# Side-chain changes in a minibinder against a bacterial arsenate reductase family protein

How do you grip a protein surface that is mostly polar and rich in carboxylates? This site on a bacterial arsenate reductase family protein mixes glutamates and an aspartate with small hydroxyl residues, exposed loop backbone and a few basic and aliphatic side chains. A binder has to compensate for the water it strips from the polar groups while fitting the nonpolar surface between them.

Target sequence: MKLKMYGYPKCSTCRNALKWLQSKGHEVTTVNVFEEPPSEEELTDLLSKSGLELKKFFNTSGEVYKEMNLKDKLGQMSVEEQIRLLASNGRLIKRPVVTDGSRVTVGFKEELYKQVWE

Starting binder, 87 residues: SQQQEQESRAQKEAIRQNIYLLKIMIRKQSSGEYIEEAIRNTELQLRIGGRITVPEHRAEYERLRDEFLRVKRRAERLVRRLRRQQQ

All structures and binding outcomes here are computed rather than measured. Each mutant is made from the running best, initially the starting binder, and compared with it.

## Gly32→Val

Gly32→Val is predicted to be favorable for binding, and the mutant becomes the running best. Neither residue makes a steady target contact from this position in the binder's second helix, so contacts don't explain the gain. Replacing a flexible glycine may help the binder hold its shape.

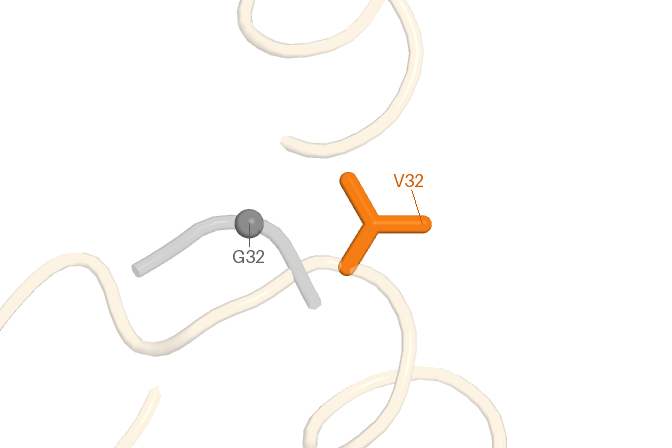
Gly32→Val, with the old residue in gray and the new in orange; target residues, blue in other close-ups, are too distant to be drawn. Only one of the repeated predictions is pictured each time, with dashes for its possible hydrogen bonds; only those that persist from model to model count as bonds in the text.

## Asn41→Gln

Taken on its own, Asn41→Gln appears to disfavor binding in the model. The binder's Asn41, in helix 2, hydrogen-bonds to target Ser48 and rests against Ser48 and Lys49. Glutamine keeps only the Lys49 contact. The amide group is the same, but an extra methylene probably carries it past its hydrogen-bonding partner. Asparagine stays.

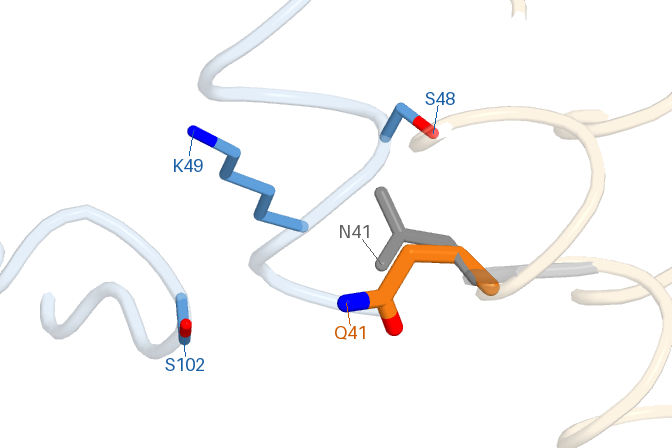
Asn41→Gln beside target Ser48, Lys49 and Ser102.

## Glu37→Ser

Predicted affinity goes sharply up with Glu37→Ser, which is carried forward. The helix 2 glutamate lies against target Lys49, whereas serine only grazes Lys49 and Asp45. In the starting model, the glutamate forms a salt bridge with Lys49 but also sits near the negatively charged Asp45. Removing a carboxylate from this acidic neighborhood plausibly outweighs the lost contact.

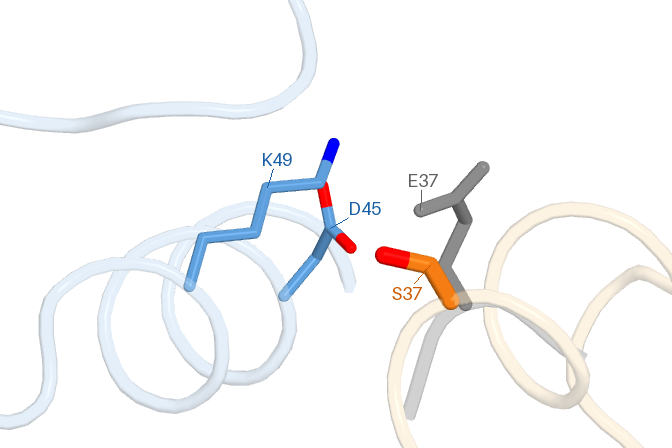
Glu37→Ser with target Asp45 and Lys49.

## Lys28→Arg

The sequence containing Lys28→Arg is expected to bind about as tightly as the running best, so lysine stays. From helix 1, either residue forms salt bridges with target Glu40 and Glu80 while sitting near the positive Arg84. Arginine's broader guanidinium group seems to add nothing to this arrangement of charges.

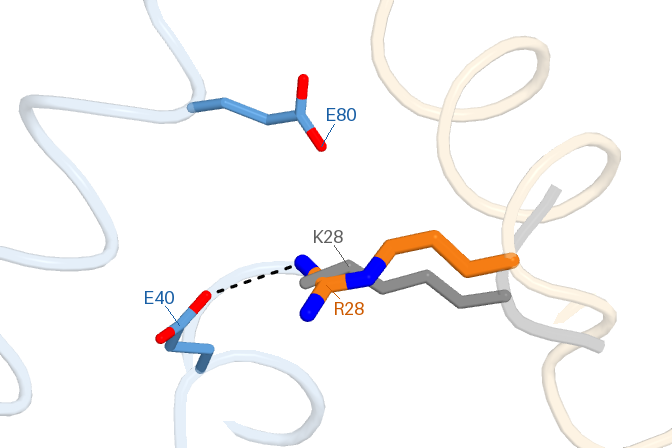
Lys28→Arg with target Glu40 and Glu80.

## Ile24→Lys

For Ile24→Lys, the computed verdict is a severely impaired binder. Isoleucine in helix 1 presses against target Glu80, while the mutant cannot be placed on the target with confidence. Lysine beside glutamate sounds attractive, but this position may need compact nonpolar bulk, and partly burying a charge is costly. The change is dropped.

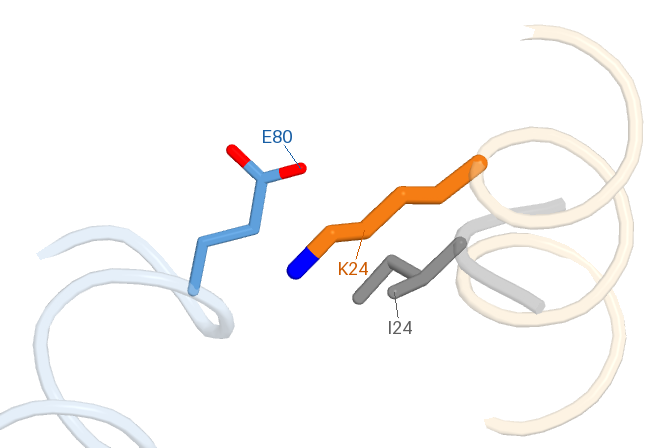
Ile24→Lys near target Glu80.

## Ala38→Glu

Ala38→Glu is predicted to be strongly unfavorable for binding and is not kept. The helix 2 alanine just brushes target Ser48, and glutamate gains a hydrogen bond to it. That bond probably cannot repay the cost of fitting a larger, negative side chain against an acidic surface.

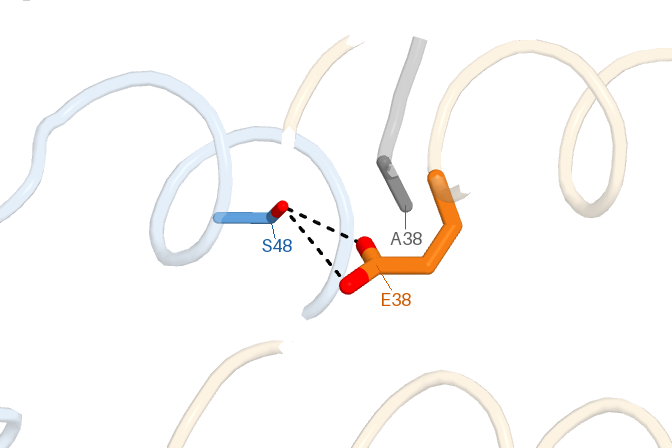
Ala38→Glu beside target Ser48.

## Leu21→Val

By itself, Leu21→Val appears to weaken modelled binding greatly. Leucine in helix 1 nestles against target Thr44, Leu47 and Ser48, and valine loses the Ser48 contact. Being hydrophobic is apparently not enough: valine is shorter, and its β-branching also suits a helix less well. Leucine remains.

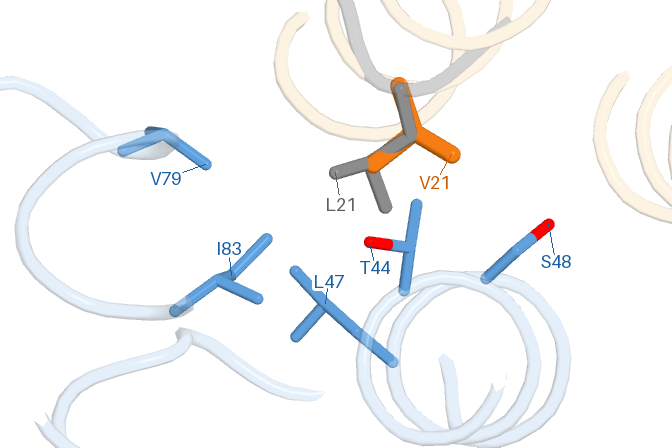
Leu21→Val among target Thr44, Leu47, Ser48, Val79 and Ile83.

## Leu21→Glu

Predicted affinity goes steeply down with Leu21→Glu, which is also discarded. The mutant has no reliable bound arrangement, so its contacts are unknown. A likely cause is that the patch around target Thr44, Leu47 and Ser48, which leucine covers, offers a carboxylate little in return for shedding its water.

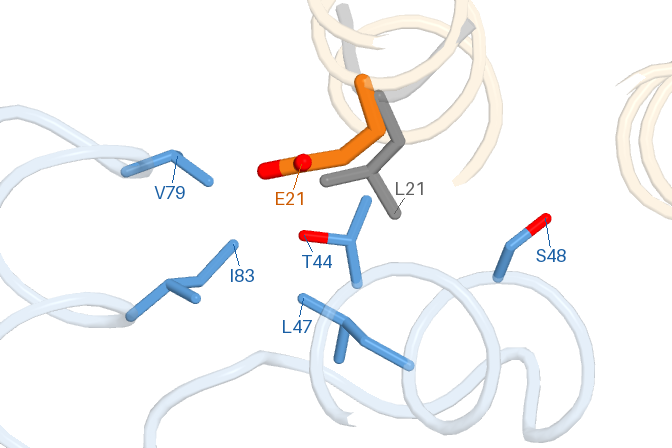
Leu21→Glu laid onto the earlier design's pose, with target Thr44, Leu47, Ser48, Val79 and Ile83.

## Gln17→Lys

The sequence containing Gln17→Lys is expected to bind far more loosely. Glutamine in helix 1 leans on target Leu47 and hydrogen-bonds to the backbone of Leu52. Lysine loses both interactions and merely skims Leu52, Glu53 and Leu54. A well-placed neutral amide seems more useful here than a positive charge near Glu53, and glutamine stays.

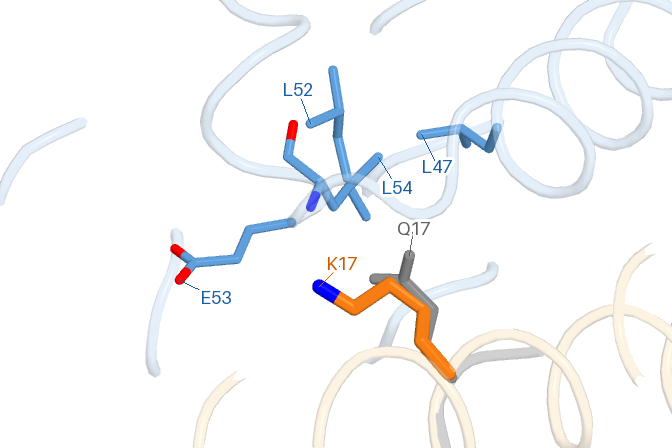
Gln17→Lys with target Leu47, Leu52, Glu53 and Leu54.

## Gln29→Asn

The computed verdict on Gln29→Asn is an equivalent binder, leaving the running best unchanged. Neither amide engages the target steadily from the loop between the binder's first and second helices, so shortening the side chain presumably disturbs little.

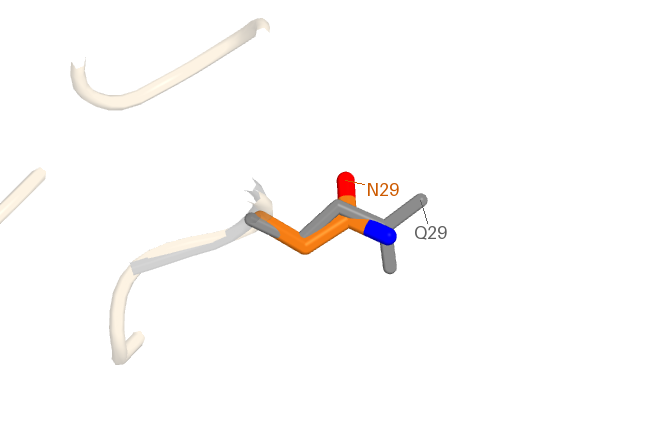
Gln29→Asn, with no target residue near enough to be drawn.

## Arg27→Asn

Arg27→Asn is predicted to be roughly neutral for binding and is not adopted. The helix 1 arginine forms a salt bridge with target Glu80, while asparagine has no steady partner. The binder's Lys28 loses its own bridge to Glu80 too. These ion pairs may contribute little overall, as is common when water competes for the charges.

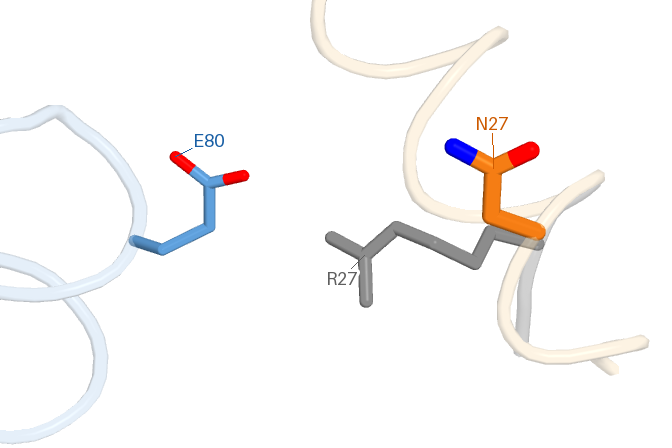
Arg27→Asn near target Glu80.

## Ala14→Leu

Taken on its own, Ala14→Leu appears to favor binding in the model, and it joins the running best. Alanine in helix 1 scarcely reaches target Gly51, while leucine lies along Gly51, Leu52 and Glu53. The longer side chain probably fills unused space over this target loop.

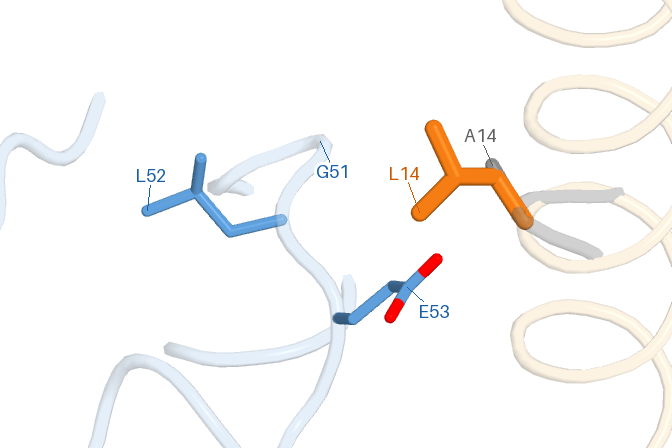
Ala14→Leu with target Gly51, Leu52 and Glu53.

## Ile24→Asp

Predicted affinity falls sharply with Ile24→Asp, so isoleucine stays. Packing against target Glu80 gives way to a close approach between negative charges. The binder also loses the salt bridges from its Arg27 to Glu80 and its Lys28 to Glu40. Repulsion probably contributes, but since lysine fares badly here too, the shared problem is more likely the exchange of nonpolar packing for charge.

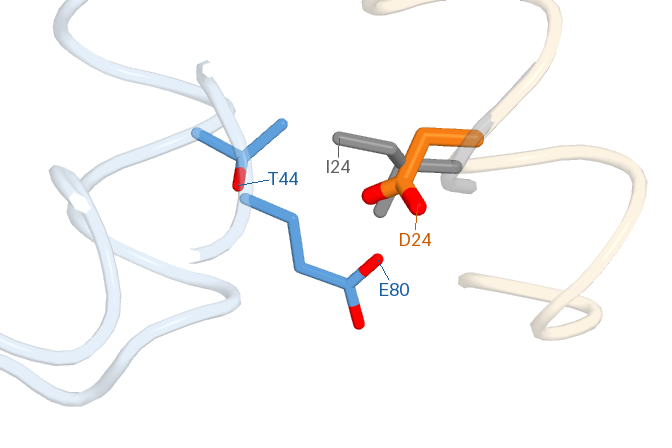
Ile24→Asp with target Thr44 and Glu80.

## Met25→Arg

The sequence containing Met25→Arg is expected to bind more loosely and is set aside. Methionine in helix 1 covers target Thr44 and Asp45. Arginine keeps Thr44, gives up Asp45, and reaches Glu41 with a salt bridge and a hydrogen bond to its backbone. The new polar contacts apparently do not make up for methionine's nonpolar fit.

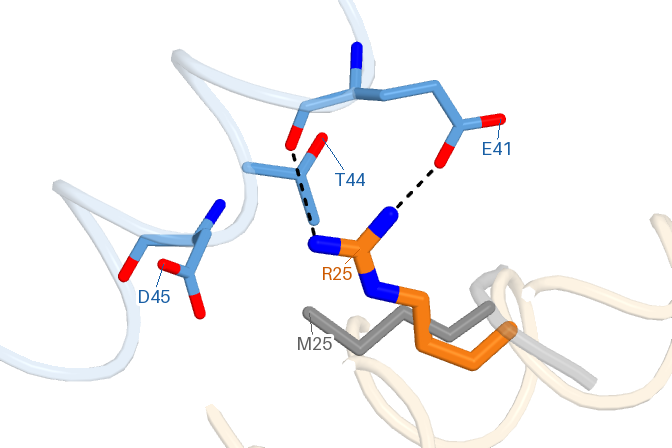
Met25→Arg with target Glu41, Thr44 and Asp45.

## Leu14→Phe

For Leu14→Phe, the predicted verdict is a greatly impaired binder, and leucine is retained. Both side chains contact target Gly51, Leu52 and Glu53, so the partners alone don't explain the loss. Given that leucine also beats alanine, this spot may suit medium aliphatic bulk better than a rigid ring.

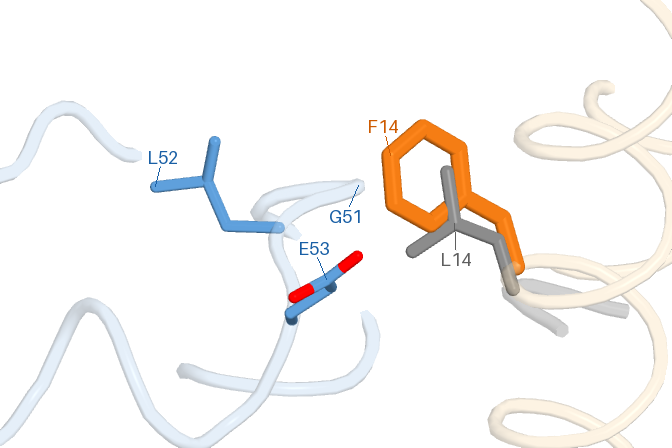
Leu14→Phe with target Gly51, Leu52 and Glu53.

## Tyr20→Lys

Tyr20→Lys is computed to be about neutral for binding, so the running best stands. Tyrosine in helix 1 rests on target Val79 and Glu80, while lysine makes only glancing contact with Val79. The ring may contribute little, or its loss may be offset as the binder's Gln17 gains contact with target Glu53.

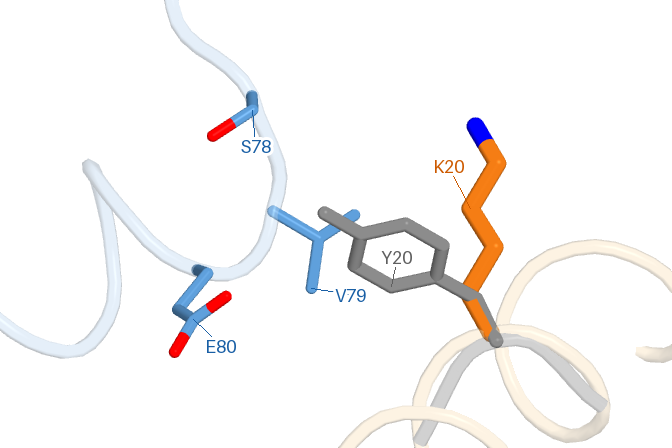
Tyr20→Lys with target Ser78, Val79 and Glu80.

## Asn41→Leu

On its own, Asn41→Leu appears to disfavor modelled binding strongly, and it is not kept. Leucine still touches target Lys49 but loses asparagine's packing and hydrogen bond with Ser48. The binder's Asn18 also loses its hydrogen bond to the Ser48 backbone. Together with the glutamine mutant, this suggests that both polarity and length matter here.

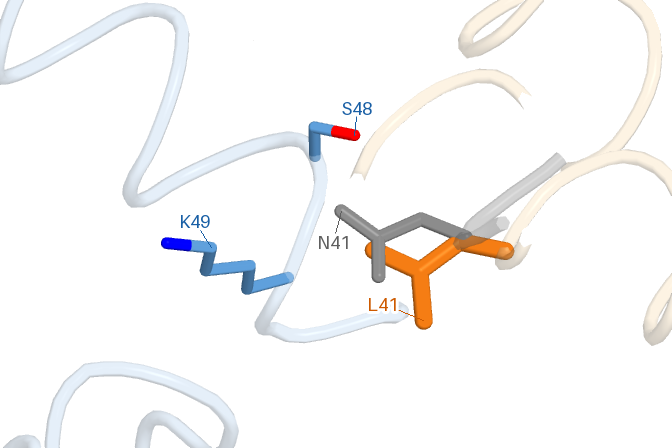
Asn41→Leu beside target Ser48 and Lys49.

## The overall best design

The best design in the series carries Ala14→Leu + Gly32→Val + Glu37→Ser and is predicted to bind far better than the start, with a confidently modelled interface.

Final sequence: SQQQEQESRAQKELIRQNIYLLKIMIRKQSSVEYIESAIRNTELQLRIGGRITVPEHRAEYERLRDEFLRVKRRAERLVRRLRRQQQ

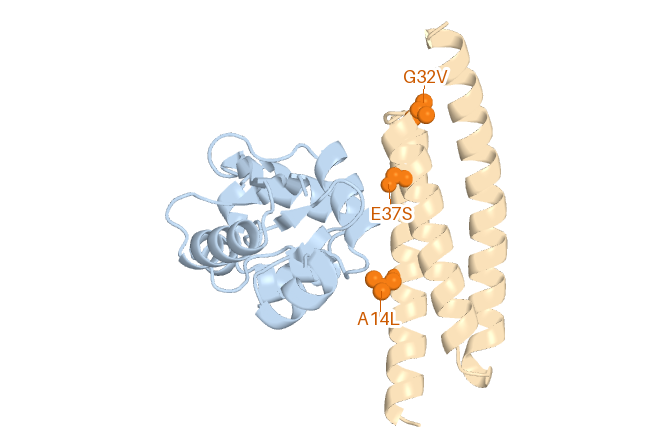
The final complex, with the target in pale blue, the binder in pale orange and the side chains that differ from the start as orange spheres.

## What this target wants from a binder

The predictions favor a nonpolar strip along binder helix 1: Leu14 over the target's Gly51–Glu53 loop, Leu21 on Thr44, Leu47 and Ser48, Ile24 against Glu80, and Met25 over Thr44 and Asp45. Beside that strip they favor neutral amides of suitable length, with binder Gln17 reaching the target's Leu52 backbone and binder Asn41 meeting Ser48. Elsewhere in helix 2, they prefer valine to glycine at 32, and small uncharged residues to glutamate at 37 and 38.

Binder positions 20, 27, 28 and 29 each tolerate the one change tried. The changes to avoid are charges at 17, 21, 24 and 25, a shorter side chain at 21, phenylalanine at 14, and a longer or nonpolar residue at 41. Acidic as this surface is, the predictions favor close fit and well-placed hydrogen bonds over added positive charge.